# Side-chain replacements in a nanobody against a WYL domain-containing protein

The target is a WYL domain-containing protein from unclassified Nitrososphaerota.

Target sequence: MNTSIIRNAIANKEVIEFTYQGYPRVAEPHVYGIKAGKRKILVYQIGGLTSSGKIPDWRLVNIDEISGLRVIKDQKFAGPREYHEANYKDWDTVIASAK

Starting nanobody, numbered sequentially rather than by an antibody scheme: QVQLVESGGGLVQAGGSLRLSCAASGSTISDYHVGWYRQAPGKQRDFLAVILVDGDTTYADSVKGRFTISRDNAKNTAYLQMNSLKVEDTAVYYCAAVRPGSTSASYWGQGTQVTVSS

In silico complex, binder last:
């Protein structure tokens, strides 16, 4: 997994698309780090499919399970969605976070 | 607006084969990622196979080697070829289409029943 794409998308506030557990997703990448001993990314999913969840909504994604990762051309997001500070807690290590 | 209609389901004996179709109307299916999913009573929806706009495919481990996803852009239709069917494959099967990009729209079909008898 090429983590530089994820770190750059977070820093530049770029929307990404990827497939996770067989569901194509379009999302804002907010936090990348280690959580519960695994490499994870916290995204706000704004499009695509999910098995049972609402869209838009927060998803905690195991980075080792994503495929087809791409930055969506000409699409950025405004910045962090700070009203959900619990989304940033209980990380072992935060490597990147949208500012 | 895209409409998706699944067909080809039915009753089949274990070991048999079925081919499901997902016919699209209202737009060109080649602009979409297309996936097949299933749901058995009392279970969550399971991923089976997806074909991306660029043609890349991914399969769930449980069906790899038995199921094949394909797309015929001239017929505006996606397919799921299911071989070596097992009783455990009994479910309602759904296709879904997702337009890539920021204005991505997603569409589900109504589903088709597949019943595998022992």

Every structure and every verdict on binding here comes from computation, and none from experiment.

Round 1. Suppose we drop Thr58Asn from the panel. Would that mean missing a better binder? Prediction: No, drop it; computed binding declines sharply. Thr58, in the binder's CDR2, has no steady contact with the target, yet with asparagine there the nanobody cannot be placed reliably. The contacts do not explain the loss. The starting design remains the template, the best design so far and the one on which the next replacement is made.

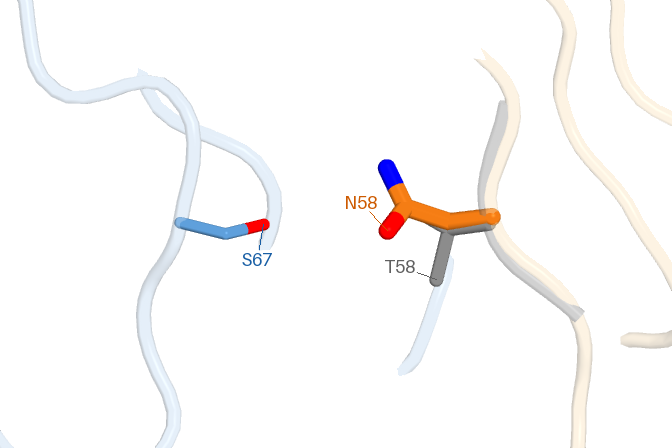
Thr58Asn near target Ser67, with the variant laid onto the earlier design's pose, the old side chain in gray, the new one in orange and the target in blue. Dashes in these pictures mark polar contacts in a single prediction; the text counts only contacts that most of the models share.

Round 2. Is Ser106Asp a neutral change as far as binding goes? Prediction: No, it is expected to be detrimental. Ser106, in CDR3, hydrogen-bonds to the backbone of target Gly48 and rests against Gly48 and Leu49. Aspartate keeps only the Leu49 contact, perhaps because its carboxylate cannot donate a hydrogen bond as a hydroxyl can. Binder Tyr37 also loses its bond to the target's Gly22 backbone. New packing by binder Phe47 on target Tyr23 and binder Val50 on target Gly22 does not compensate.

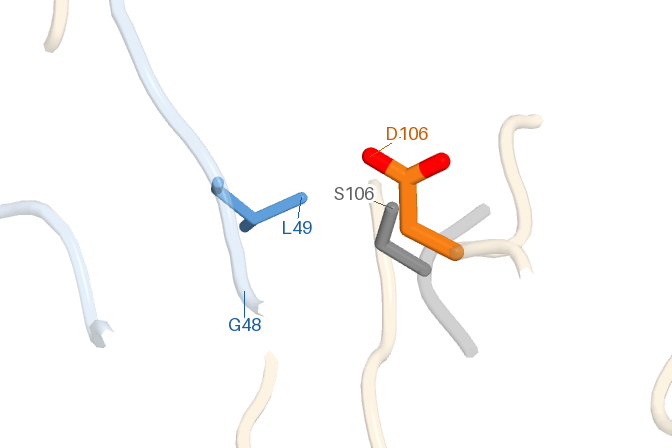
Ser106Asp with target Gly48 and Leu49.

Round 3. True or false: Val98Trp makes the nanobody a weaker binder. Prediction: True, it is modelled as far weaker. Val98, in CDR3, sits against target Pro24, Gly48 and Leu49. With tryptophan, no dependable binding arrangement emerges. A reasonable inference is that the indole ring is too large for the space beside those residues.

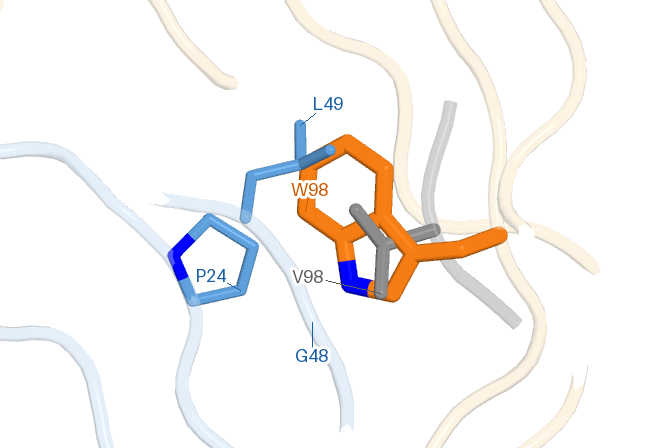
Val98Trp with target Pro24, Gly48 and Leu49.

Round 4. If the binder carried Asp54Gln, Pro100Ala and Ser104Thr, would its binding get stronger? Prediction: Yes, predicted binding strengthens, and this variant becomes the template. Binder positions 54, in CDR2, and 104, in CDR3, make no steady contact before or after. In CDR3, Pro100 grazes target Glu17, while alanine grazes both Glu17 and Arg70. The new packing comes from the binder's unchanged Thr103, which settles onto target Val26 and Gln75. The loop may sit differently now, but no single replacement can take the credit.

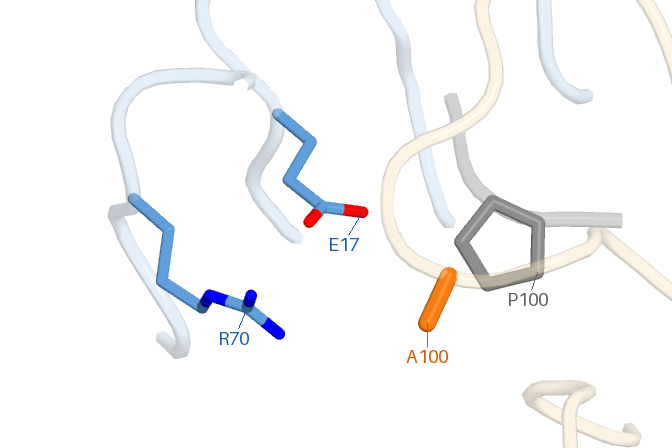
Pro100Ala with target Glu17 and Arg70.

Round 5. Does Thr103Asn cost us anything in binding? Prediction: Yes, computed binding falls, so the template keeps threonine. This CDR3 residue lies against target Val26, Ile46 and Gln75, whereas asparagine only brushes those three and Gly47. Threonine's methyl group probably suits the two aliphatic side chains better than a polar amide does.

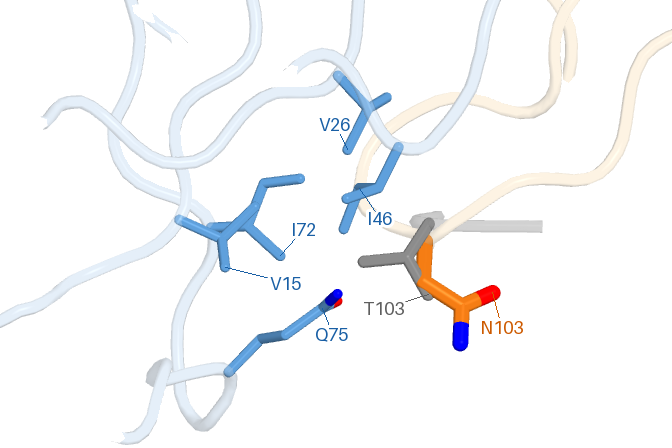
Thr103Asn with target Val26, Ile46, Gln75 and their neighbours.

Round 6. Would leaving out Ala105Lys mean missing a better binder? Prediction: No, leave it out; predicted binding declines steeply. Neither side chain at this CDR3 position holds a contact with the target, but the neighbours change. Binder Thr103 loses its packing on target Val26 and Gln75, and binder Ser106 shifts its packing from target Gly48 to Leu49. The long, charged lysine may do its harm indirectly, by unsettling the loop.

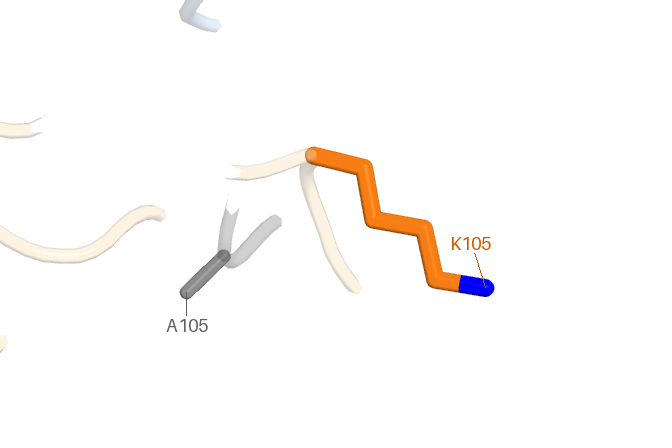
Ala105Lys, with the old binder laid onto the new pose and no target residue close enough to draw.

Round 7. Is the combination of His33Arg, Ala100Arg and Ser102Phe neutral for binding? Prediction: No, it is computed to be highly detrimental. In the template, His33 of CDR1 rests on target Pro24. In CDR3, Ala100 lightly touches target Glu17 and Arg70, and Ser102 skims target Val26 and Ile72. Arginine near a glutamate and phenylalanine near aliphatic residues sound compatible, yet the variant has no trustworthy placement on the target. Added bulk or charge may be responsible, though the three effects cannot be separated.

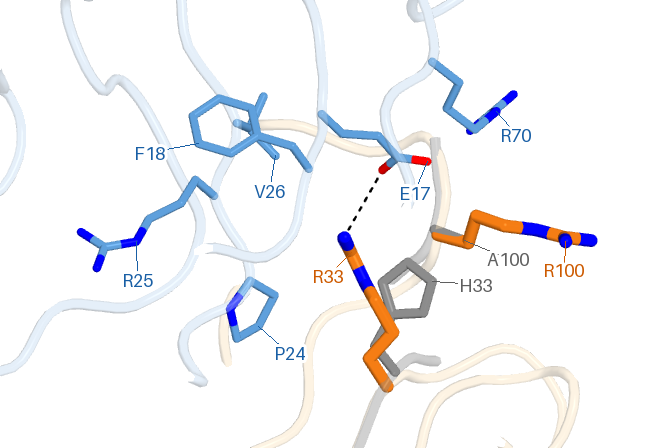
His33Arg and Ala100Arg with target residues including Glu17, Pro24 and Arg70.

Round 8. True or false: Leu52Phe, Val98Ile and Gly101Ala together weaken the binder. Prediction: True, expected binding becomes much weaker. Leu52, in CDR2, only just reaches target Thr19. In CDR3, Val98 packs against target Pro24, Gly48 and Leu49, and the Gly101 backbone hydrogen-bonds to target Glu17. All three side chains grow, and the complex can no longer be modelled with confidence. Crowding at position 98 would agree with round 3, but this round does not isolate it.

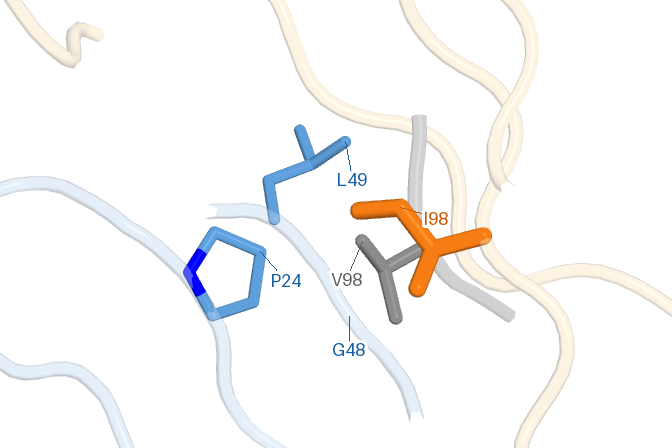
Val98Ile with target Pro24, Gly48 and Leu49.

Round 9. If the binder carried Thr103Glu, would it hold the target more tightly? Prediction: No, modelled binding weakens greatly instead. Threonine's packing against target Val26, Ile46 and Gln75 dwindles to glancing contact with Val26 and Gln75. As in round 5, a more polar side chain fares poorly on this partly hydrophobic patch, and the cost of taking water away from a charge may add to the loss.

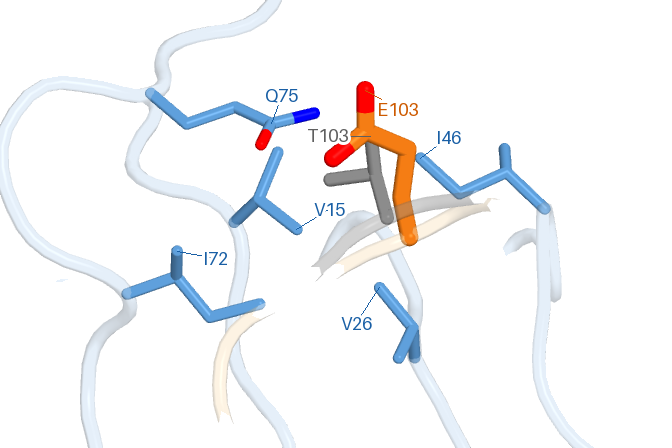
Thr103Glu with target Val26, Ile46, Gln75 and their neighbours.

Round 10. Does Gly101Val cost us any binding? Prediction: Yes, a great deal of predicted binding is lost. Gly101 bonds to target Glu17 through its backbone, whereas valine makes no lasting contact. Binder His33 picks up a hydrogen bond to Glu17, without rescuing the design. Valine branches right next to the main chain, which may disfavor the shape CDR3 needs here.

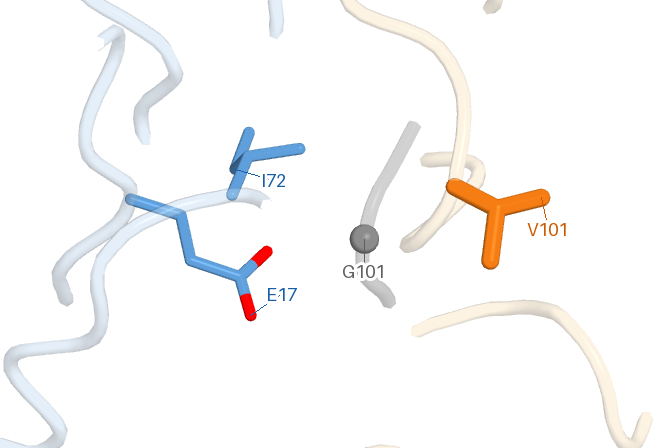
Gly101Val with target Glu17 and Ile72.

Round 11. Suppose we drop the variant with Ala100His, Gly101His and Thr103Tyr. Are we missing a better binder? Prediction: No, drop it; computed binding is far poorer. Within CDR3, His100 grazes target Glu17, while His101 hydrogen-bonds to Glu17, in place of glycine's backbone bond, and leans on target Ile72. Binder Tyr103 bonds to and packs against target Gln75 but gives up Val26 and Ile46, and binder Ser106 gains contact with target Leu49. The lost hydrophobic packing may outweigh these additions, although the blame cannot be assigned to one replacement.

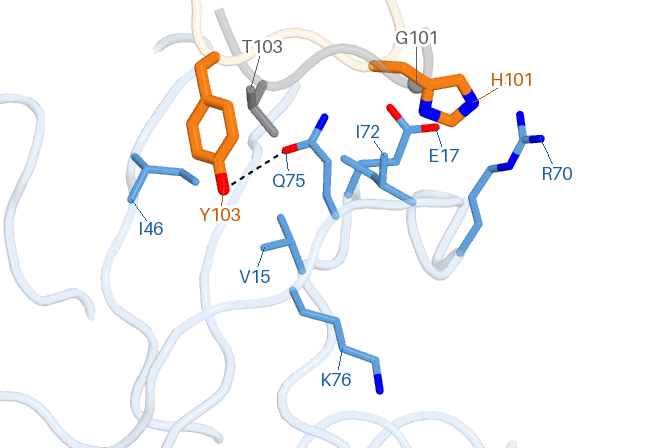
Thr103Tyr and Gly101His with target residues including Glu17, Ile46, Ile72 and Gln75.

Round 12. Is Ser106Gly neutral as far as binding goes? Prediction: No, it is predicted to be beneficial, and it joins the template. Serine's hydrogen bond and packing with target Gly48 give way to a bond between the two backbones. Binder Thr104 forms its own backbone-to-backbone bond with Gly48, and binder His33 gains a hydrogen bond to target Glu17. Removing the side chain plausibly lets CDR3 lie close enough to pair directly with the target loop.

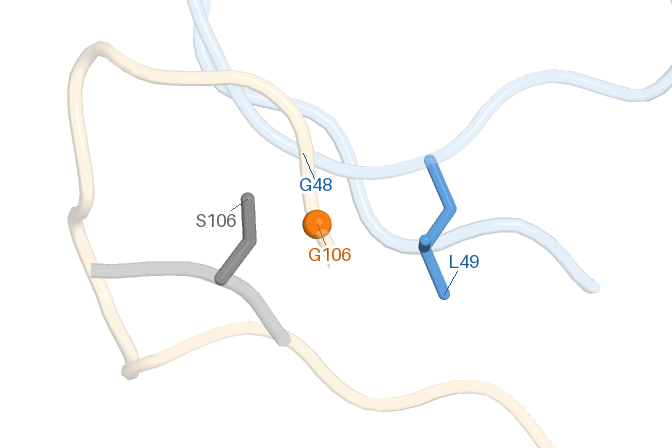
Ser106Gly with target Gly48 and Leu49.

Round 13. True or false: Val98Ala makes the nanobody a weaker binder. Prediction: False, it is modelled as stronger, and alanine is carried into the template. The smaller side chain keeps valine's contacts with target Gly48 and Leu49 and lets go of Pro24. A lost contact does not itself explain a gain. Together with round 3, however, it suggests a tight space where a methyl group fits more comfortably than a larger side chain.

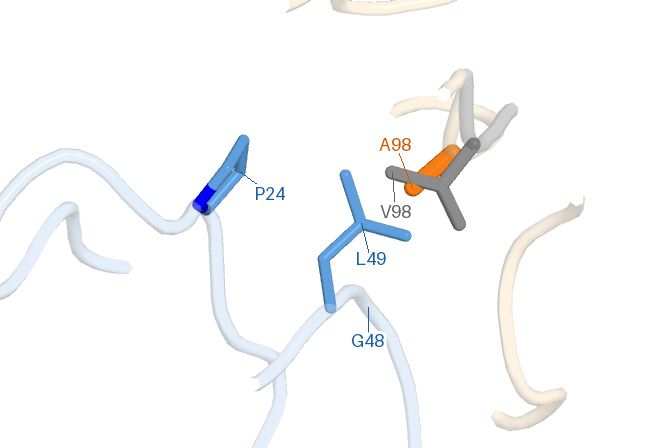
Val98Ala with target Pro24, Gly48 and Leu49.

Round 14. If the binder carried Ser102Arg, would its binding get stronger? Prediction: No, it is expected to weaken instead. In the current template, this CDR3 serine makes only faint contact with target Val26, Gly47 and Gly48, and arginine does the same. The added charge finds no partner, but the contacts give no clear reason for the decline.

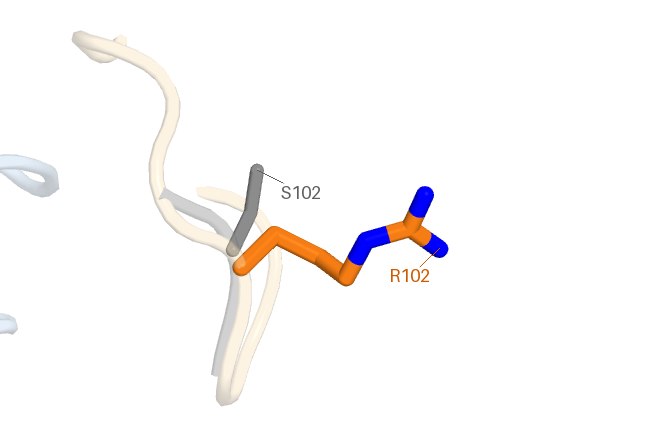
Ser102Arg, with no target residue near enough to be drawn.

Round 15. Does Ala97Pro cost us anything in binding? Prediction: Yes, the computed loss is large. At the base of CDR3, both residues merely brush target Leu49. Next door, binder Ala98 trades its packing on target Gly48 for Pro24. Proline restricts the backbone and lacks an amide hydrogen, so it may distort the strand that leads into the loop.

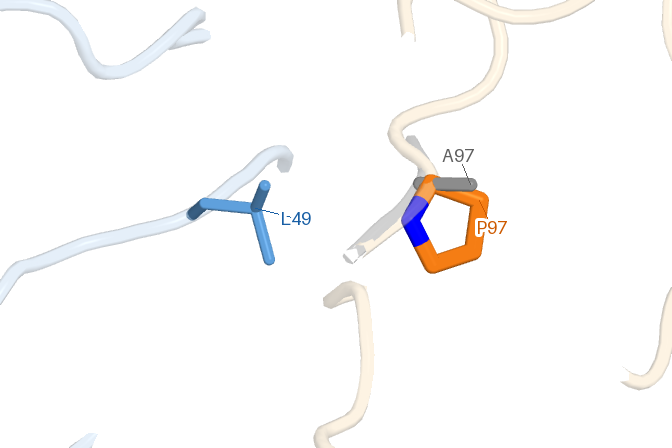
Ala97Pro with target Leu49.

Round 16. If we drop Val50Gly from the panel, do we miss a better binder? Prediction: No, drop it; modelled binding declines. Val50, in CDR2, lies against target Pro24 in the template, and glycine has no side chain to maintain that contact. Here trimming seems to remove useful nonpolar packing against the proline ring.

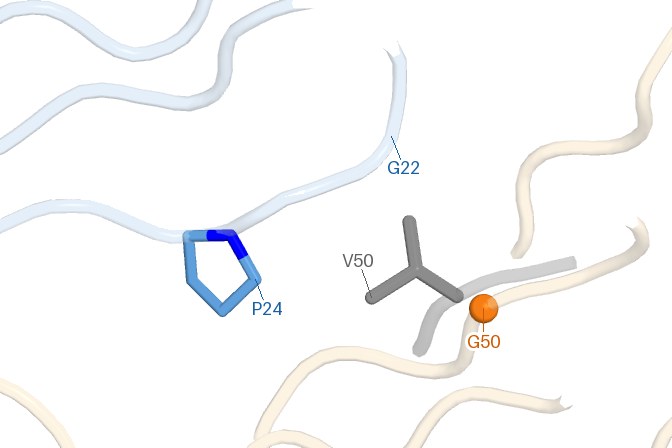
Val50Gly with target Gly22 and Pro24.

Round 17. Is Gly101Tyr a neutral change for binding? Prediction: Yes, predicted binding is about the same, and the template keeps glycine. Tyrosine preserves the backbone hydrogen bond to target Glu17 and adds packing against target Glu17 and Ile72, with no evident benefit. Size alone is therefore unlikely to explain valine's result in round 10. Keeping the backbone bond may matter more, though the two rounds use different templates.

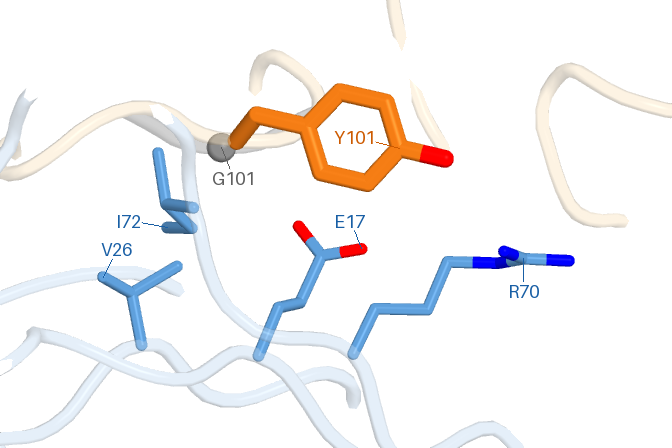
Gly101Tyr with target Glu17, Val26, Arg70 and Ile72.

Round 18. True or false: Gly106Met weakens binding to the target. Prediction: True, computed binding becomes far weaker. Methionine lies against target Gly48, Leu49 and Ile55, but the backbone bonds from binder positions 104 and 106 to Gly48 disappear. Binder Ala105 also leaves target Ile55, and binder Trp108 leaves target Tyr23, which binder Phe47 now contacts. The side chain probably props the loops apart, and its packing appears a poor exchange for backbone pairing.

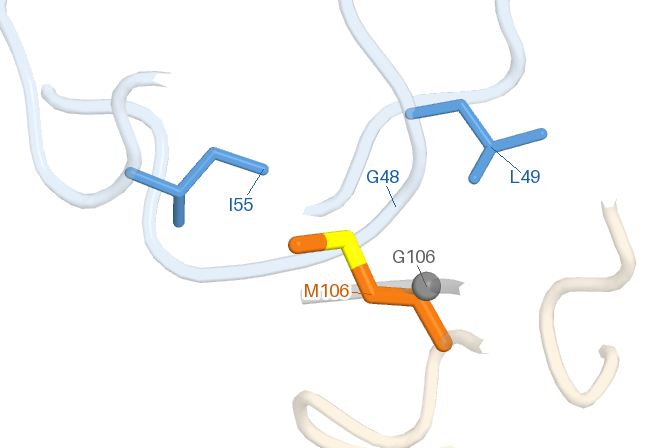
Gly106Met with target Gly48, Leu49 and Ile55.

Round 19. If the binder carried Ala97Ile, would its binding get stronger? Prediction: No, expected binding stays about the same, and the template is unchanged. Isoleucine, like alanine, scarcely reaches target Leu49. The position seems to tolerate bulk, which supports reading proline's effect in round 15 as a backbone problem.

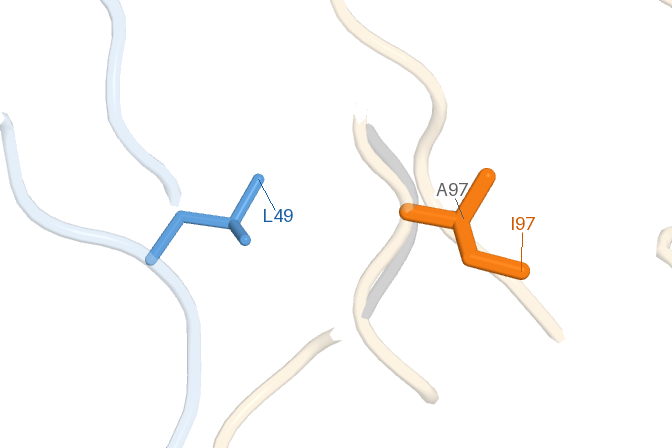
Ala97Ile with target Leu49.

The best design overall is the template from round 13, carrying Asp54Gln, Val98Ala, Pro100Ala, Ser104Thr and Ser106Gly. It is predicted to bind far better than the starting nanobody, and its interface is modelled with confidence.

Final sequence: QVQLVESGGGLVQAGGSLRLSCAASGSTISDYHVGWYRQAPGKQRDFLAVILVQGDTTYADSVKGRFTISRDNAKNTAYLQMNSLKVEDTAVYYCAAARAGSTTAGYWGQGTQVTVSS

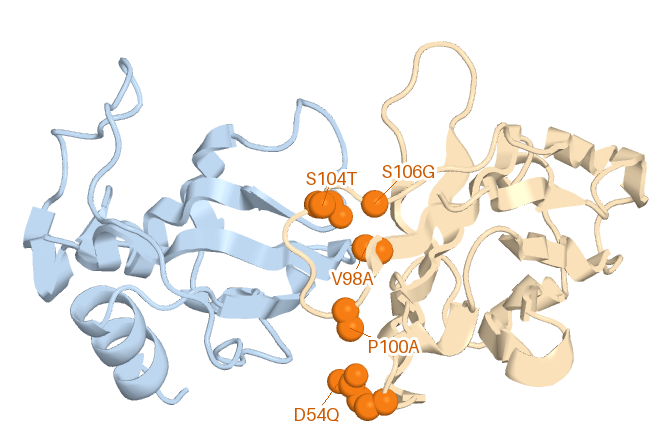
The whole final complex, with the target in pale blue, the binder in pale orange and the side chains that differ from the start as orange spheres.

What, then, does this target want from a binder? The predictions favor a CDR3 that lies close along the target's Gly48 and Leu49 loop. Glycine is the preferred residue of those tried at binder position 106, where its backbone and that of Thr104 both bond to target Gly48. Alanine is preferred at binder position 98, against target Gly48 and Leu49. The binder's Ala96 and Ala105 add small nonpolar contacts with target Leu49 and Ile55, respectively.

Around that core, the predictions favor threonine at binder position 103, against target Ile46, and a residue at 101 that keeps its backbone bond to target Glu17, as glycine and tyrosine do. Target Pro24 is covered by binder Val50 and His33, and the histidine also bonds to Glu17. Aromatic framework residues, none of them varied here, complete the modelled interface. Binder Tyr37 bonds to the backbone of target Gly22 and rests on Tyr23, binder Phe47 covers target Gly22, and binder Trp108 meets target Tyr23 and Leu49.

In the binder, the predictions argue against bulk at 98, aspartate or methionine at 106, asparagine or glutamate at 103, and long, positively charged side chains at 102 or 105. They also disfavor proline at 97, valine at 101 and removing the side chain at 50. On this surface, they favor a close fit with intact backbone hydrogen bonds over the extra contacts that larger side chains bring.